Substitutions in a minibinder against an ECF sigma factor

The target is an RNA polymerase sigma-70 factor of the ECF subfamily, from Balneolaceae.

Target sequence: MDAEDYNEKNWIDNVQQGDEKAFERLFKKYFYDLSRFAWRYVKSKAVAEELVQEVFADIWDNRKVWNPTSSLKLYLYQSVKHQALDYLKHEQVRDEYDPQWREKREHPTIRLQDTRREEQIRKAINKEIEALPPRSKMTYKLHRHDGLTYKEIAEVMDVSVKTVESQMTRTLKRLRKRLSYLLPFLLIASLTV

Starting binder sequence: EESLIDRLIARAERRLRRFLARSGDDEDQAYAISFAKIALYFFYLMRSDDGDEDFDPSYFSFF

Computed backbone of the complex, before any changes:
Amino acid sequence: MDAEDYNEKNWIDNVQQGDEKAFERLFKKYFYDLSRFAWRYVKSKAVAEELVQEVFADIWDNRKVWNPTSSLKLYLYQSVKHQALDYLKHEQVRDEYDPQWREKREHPTIRLQDTRREEQIRKAINKEIEALPPRSKMTYKLHRHDGLTYKEIAEVMDVSVKTVESQMTRTLKRLRKRLSYLLPFLLIASLTV
Amino acid sequence: EESLIDRLIARAERRLRRFLARSGDDEDQAYAISFAKIALYFFYLMRSDDGDEDFDPSYFSFF
Repeated sequence: MDAEDYNEKNWIDNVQQGDEKAFERLFKKYFYDLSRFAWRYVKSKAVAEELVQEVFADIWDNRKVWNPTSSLKLYLYQSVKHQALDYLKHEQVRDEYDPQWREKREHPTIRLQDTRREEQIRKAINKEIEALPPRSKMTYKLHRHDGLTYKEIAEVMDVSVKTVESQMTRTLKRLRKRLSYLLPFLLIASLTV
Repeated sequence: EESLIDRLIARAERRLRRFLARSGDDEDQAYAISFAKIALYFFYLMRSDDGDEDFDPSYFSFF
């Protein structure tokens, strides 16, 4: 048994027993990754954060009977997807879509990271990721940004593992083709820095 | 033997670990950390077909 698996079970047990610090640690560990995941569906940072907060509030309110049958990470991602899809079904203004949401740069960390070269490369990579078809984009992000295995992605997306493998193969091939022009530049820069 | 991309990944990861172990208030250090993260992300993207290989996404939270 992996030491991480043992720590996760103890963590769940502590939350079930009403340990507020265990709950706070759980919330802090997953809040931003889950909010980013919810945002991929709802396209509003505020709504995404509210949906994730609701998932955690429900866990706390029902902590005595809370017993995830899957891994903790998989349970949380499935719960957030459920809430996001439910929100989309009940959205009042379905014809209005925020067409230009980008993650707001709230504040000045951009000045410390405002190198002309680094930011241009980041934007180029992001542009190609955002141009992916919606299902492929979600699968790619869940794997490469959220760290889910293909099996976990299949569970979250309600598709076969073979479908996830196919989507990843096609997506990586496309991204490599479209971004390969950056390789000589990054190679040289890596050797000189 | 180890591919060029695998060597670049290992190099970028070692550099990132060293810079993260230092005090992070230097502007040159912040640039080096940011660049190393993007380079590491890119080299993992260019890595030939590895299928379902595990990797640590914690360095890529800025995407």

All structures and binding effects described here come from computation rather than experiment.

Problem: How does the starting binder respond to Y44F in helix 2, combined with the loop substitutions R47W, F55L and F62Y?

Solution: The modelled interface deteriorates sharply, so the starting binder remains the running best. Originally, binder Y44 and F55 lie against target R144, the R47 backbone hydrogen-bonds to target R176, and F62 meets target R122. The variant cannot be placed reliably on the target, leaving the cause unclear.

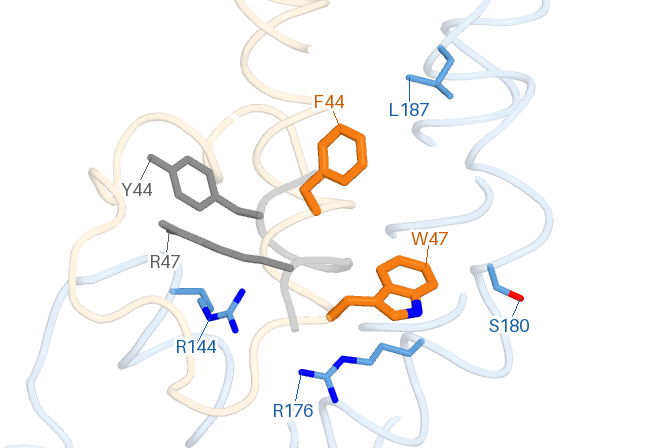
Binder substitutions R47W and Y44F, with old side chains in gray, new ones in orange, and target R144, R176, S180 and L187 in blue. In every panel, a dashed line is a polar contact in that particular model; the text follows the consensus of the predictions, so the two can differ.

Problem: What follows from L8V in helix 1, Y31H in helix 2, and D52T and F62Y in the loop?

Solution: The set is predicted to be harmless but brings no advance, and it is not kept. Binder V8 retains target L187 and adds L191, while H31 trades target T115 for hydrogen bonds to R116 and E118. Binder T52 loses target Y150, and Y62 stays against target R122. Gains and losses may cancel.

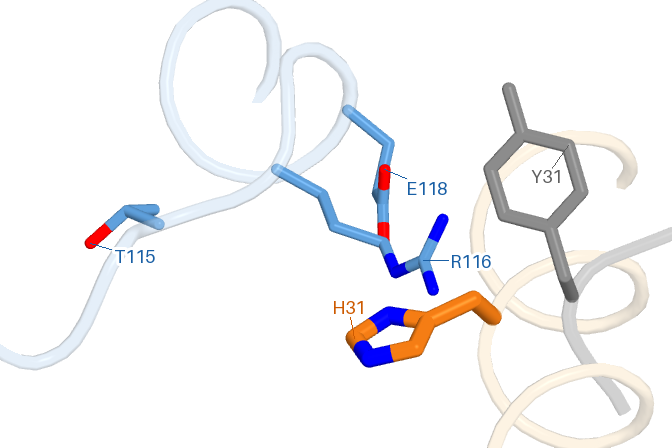
Binder Y31H beside target T115, R116 and E118.

Problem: How does F42Q in helix 2 fare alongside P57D, S61D and F63V in the loop?

Solution: This variant is predicted to be very harmful and is discarded. In the running best, binder F42 sits among target I125, L179, L182, L183 and L186, while F63 touches target R122, I125, N126 and H145. Polar glutamine probably suits the first, hydrophobic patch poorly, and valine may be too small for the second. With no dependable structure for the variant, neither can be singled out.

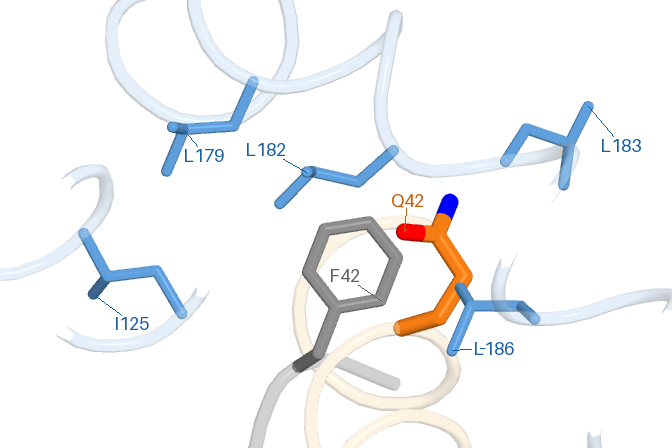
Binder F42Q with target I125, L179, L182, L183 and L186.

Problem: What is the effect of I38V and Y41E in helix 2, plus S48L and F55Y in the loop?

Solution: The modelled interface deteriorates, and the running best stands. Binder E41 preserves the tyrosine's hydrogen bonds to target Y140 and H145 but loses its packing against I125 and I129. The shorter binder V38 gives up target E118 and I121, and Y55 leaves target R144. This suggests that the hydrogen bonds are insufficient without the surrounding nonpolar contact.

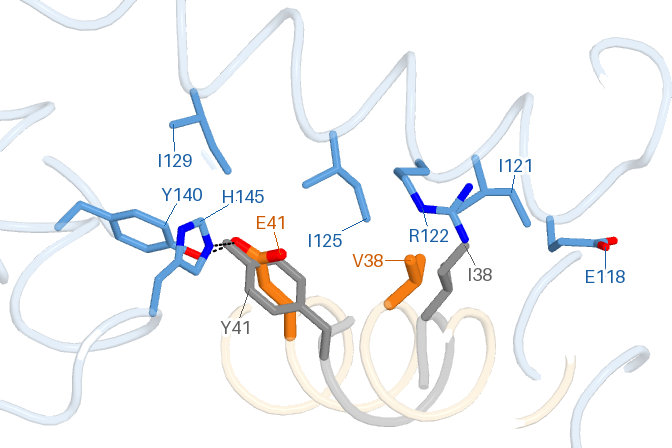
Binder Y41E and I38V near target E118, I121, I125, I129, Y140 and H145.

Problem: What happens with F35L in helix 2 and F60I in the loop?

Solution: The modelled interface holds about level, and neither substitution is retained. Binder L35 keeps target A189 and exchanges L186 for V193, while I60 settles against target R144 and H145. Binder S34 loses its hydrogen bond to target E118. Both replacements remain hydrophobic, which may explain the tolerance.

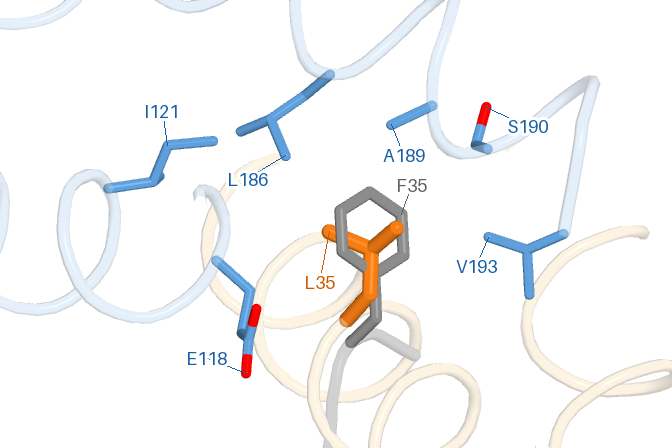
Binder F35L alongside target L186, A189 and V193.

Problem: How does a variant with Y41V and Y44L in helix 2, and R47K and E53R in the loop, compare?

Solution: It is predicted to be severely harmful and is dropped. No trustworthy complex emerges. Valine cannot supply the hydrogen bonds that binder Y41 makes to target Y140 and H145, and it has less reach toward I125 and I129. That is a plausible cause, although the other substitutions may contribute.

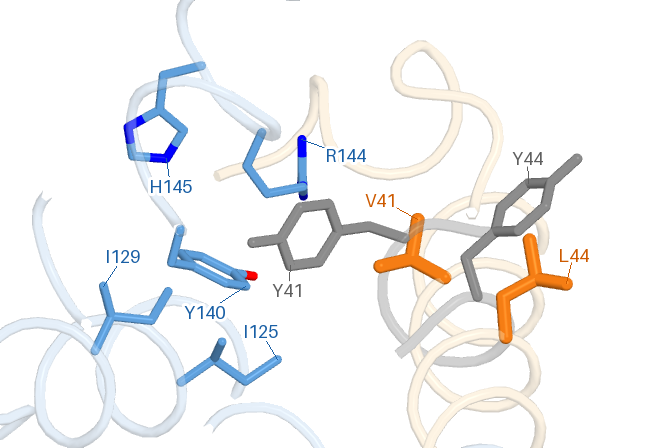
Binder Y41V and Y44L with target I125, I129, Y140, R144 and H145.

Problem: What comes of S34R and L45I in helix 2, together with D54P and F55P in the loop?

Solution: The modelled interface improves, and this variant becomes the running best. Where binder S34 hydrogen-bonds to target E118 and R122, R34 forms salt bridges with E118 and E119, despite the nearby positive charges of target R105 and R122. Binder I45 keeps target L175 and adds packing against R176. Binder D54 has no steady partner, whereas P54 nestles against target H143, G147, L148 and T149, and P55 maintains contact with target R144. Charge pairing, added packing and a stiffer loop could each contribute.

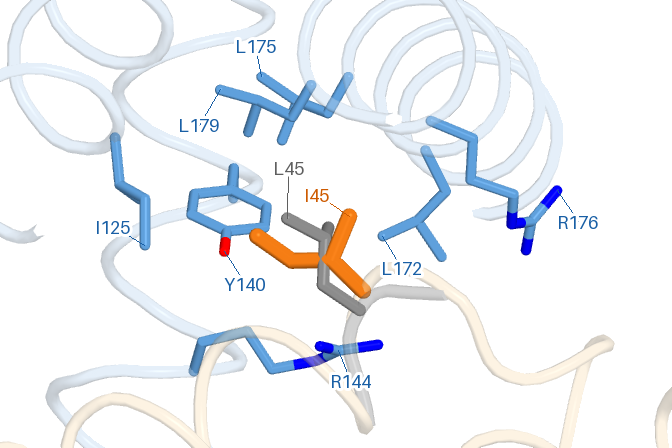
Binder L45I amid target L172, L175, R176 and L179.

Problem: On this new background, what do the loop substitutions S48E and F62A do?

Solution: The pair is predicted to be helpful, and both join the running best. Binder position 48 only grazes target R176 before and after, while A62 loses most of the phenylalanine's contact with target R122. Binder F60 now rests against target R144. Glutamate may suit the positive surroundings, but the contacts do not clearly explain the gain.

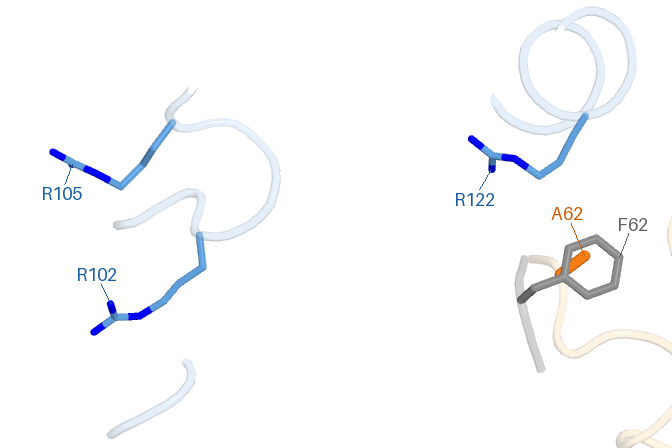
Binder F62A near target R102, R105 and R122.

Problem: What results from R15N in helix 1, I38Y and A39S in helix 2, and A62L in the loop?

Solution: The modelled interface is about as good as before, so the running best stays. Binder N15 loses the arginine's hydrogen bonds to the target backbone at S190 and V193. Binder Y38 gives up target I121 but hydrogen-bonds to E119, perhaps compensating. Binder S39 and L62 make only glancing contact.

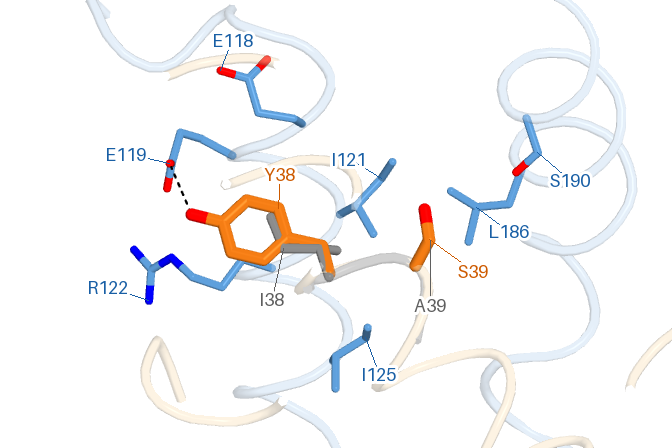
Binder I38Y and A39S with target E118, E119, I121, R122, L186 and S190.

Problem: How do A12L in helix 1 and M46F in helix 2 affect the design?

Solution: They are predicted to be harmless, with no clear benefit, and are not carried forward. Binder L12 newly reaches target S190, and F46 adds target L183 to the methionine's contacts with R176, L179 and S180. Binder I45, however, loses its packing against target R176. Extra contact need not yield a better prediction.

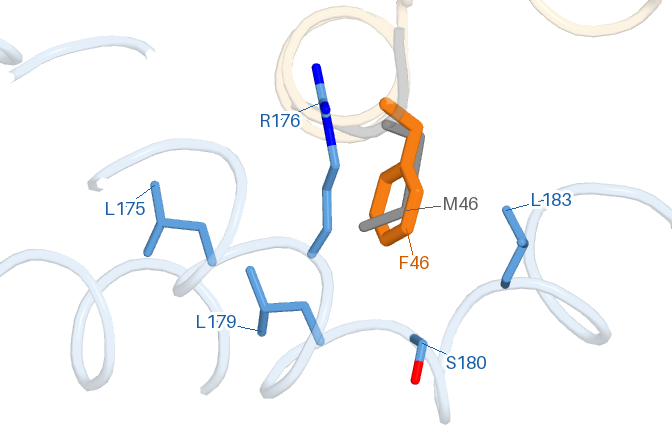
Binder M46F beside target R176, L179, S180 and L183.

Problem: What about R15H in helix 1, I45W and M46Y in helix 2, and P54W in the loop?

Solution: The modelled interface deteriorates greatly, and the variant is set aside. In the running best, binder I45 and M46 lie along the target helix bearing R176, and P54 fits against target H143 and the adjoining loop. Bulky aromatic rings may crowd these sites, but there is no reliable bound arrangement to confirm this.

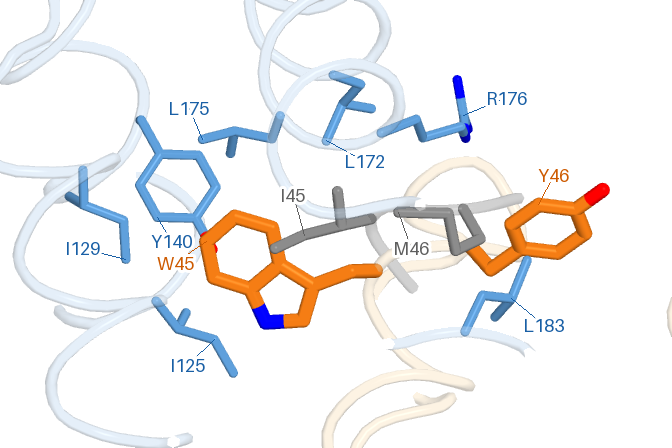
Binder I45W and M46Y among target Y140, L172, L175, R176 and L183.

Problem: What is the outcome of L8F in helix 1 with D50E in the loop?

Solution: The modelled interface neither improves nor deteriorates appreciably, leaving the running best in place. Binder F8 extends from target L187 to S190 and L191. Binder E50 keeps the aspartate's salt bridge to target R144 and adds one to R176, presumably through its longer reach. The contacts do not show why these additions bring no advantage.

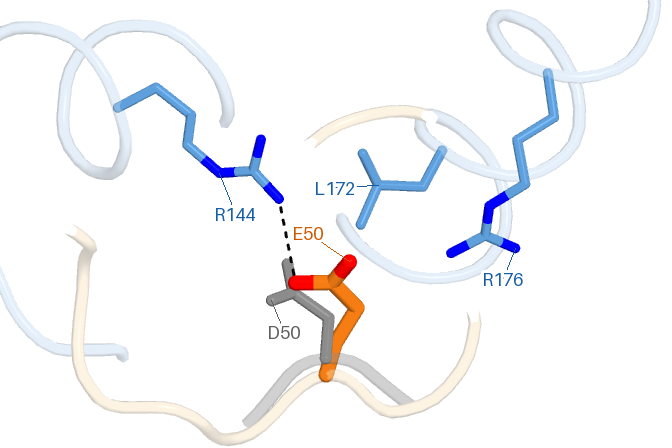
Binder D50E with target R144, L172 and R176.

Problem: How does the binder take Y31F in helix 2 and E53Q in the loop?

Solution: The pair is predicted to be harmless, though no better, and is not adopted. Binder F31 lies against target R116 and E118 just as tyrosine does, suggesting that the hydroxyl is dispensable. Binder position 53 merely brushes target H143 and T149, with or without its charge.

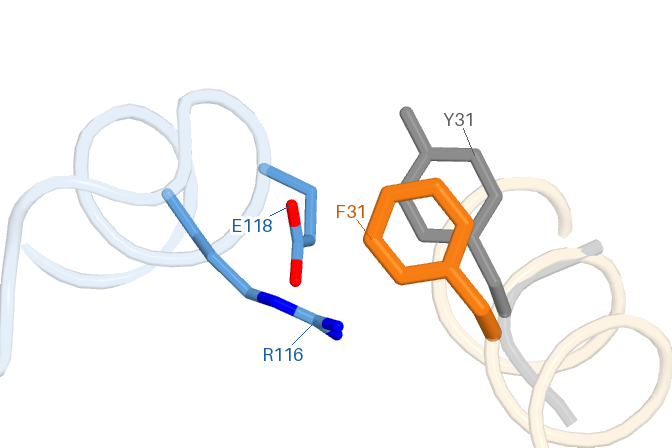
Binder Y31F next to target R116 and E118.

Problem: What happens when F42W in helix 2 accompanies P57K in the loop?

Solution: The combination is predicted to be highly harmful and is rejected. It alters both the binder ring seated among target I125, L179, L182, L183 and L186 and the proline resting on target G147. Tryptophan may fit poorly, or lysine may loosen the loop, but the modelled complex is too uncertain to tell.

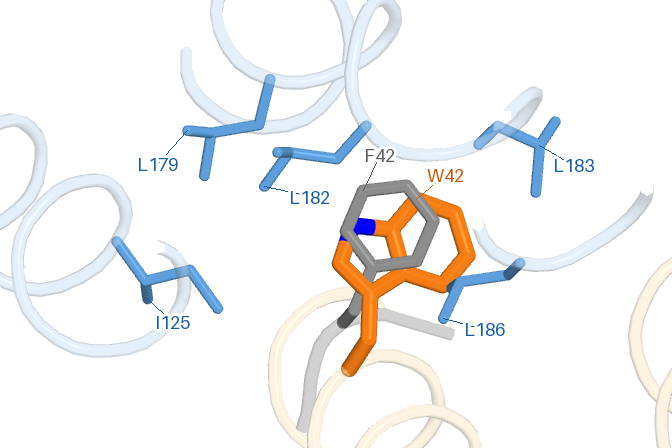
Binder F42W with target I125, L179, L182, L183 and L186.

Problem: How does F42W fare with R34D, also in helix 2, and the loop substitutions P54S and P57Y?

Solution: The modelled interface deteriorates, and the running best is unchanged. Here binder W42 occupies the hydrophobic patch and hydrogen-bonds to the backbone of target L179, so tryptophan is not simply excluded. Binder D34 loses the salt bridge to target E119, and that acidic neighborhood may repel it. Binder S54 hydrogen-bonds to the backbone of target H143 but loses L148 and T149, while Y57 leaves target G147. Any of these changes could matter.

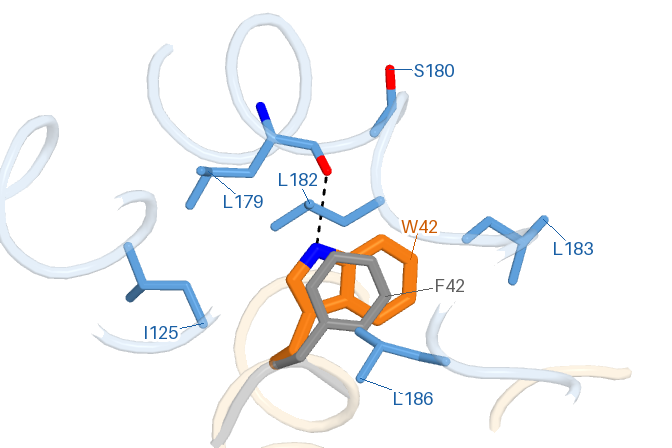
Binder F42W amid target I125, L179, S180, L182, L183 and L186.

The best design overall carries S34R, L45I, S48E, D54P, F55P and F62A.

Its sequence: EESLIDRLIARAERRLRRFLARSGDDEDQAYAIRFAKIALYFFYIMREDDGDEPPDPSYFSAF

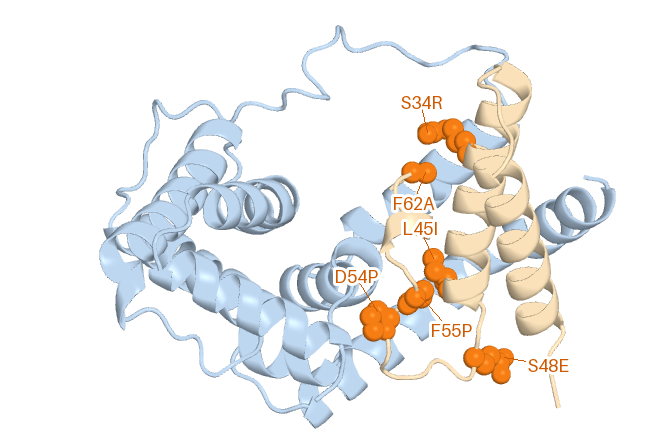
The whole final complex, with the target in pale blue, the binder in pale orange and side chains that differ from the start as orange spheres.

For this target, the predictions favor a largely hydrophobic face on binder helix 2. Binder F42 sits in the target's leucine-rich patch, flanked by I38, I45 and M46, while Y41 combines nonpolar packing with hydrogen bonds to target Y140 and H145. The favored design also places a positive side chain at binder position 34 near target E118 and E119, an acidic one at 50 beside target R144, and prolines at 54 and 55. It pairs glutamate at 48 with a small residue at 62. The retained substitutions arrive in groups, so their individual worth is unresolved.

Binder positions 8, 31 and 35 appear tolerant of similar side chains, and 46 accepts phenylalanine. The predictions disfavor variants that remove the ring at 41, replace F42 and P57 together, load 45, 46 and 54 with large aromatics, or combine Y44F, R47W, F55L and F62Y.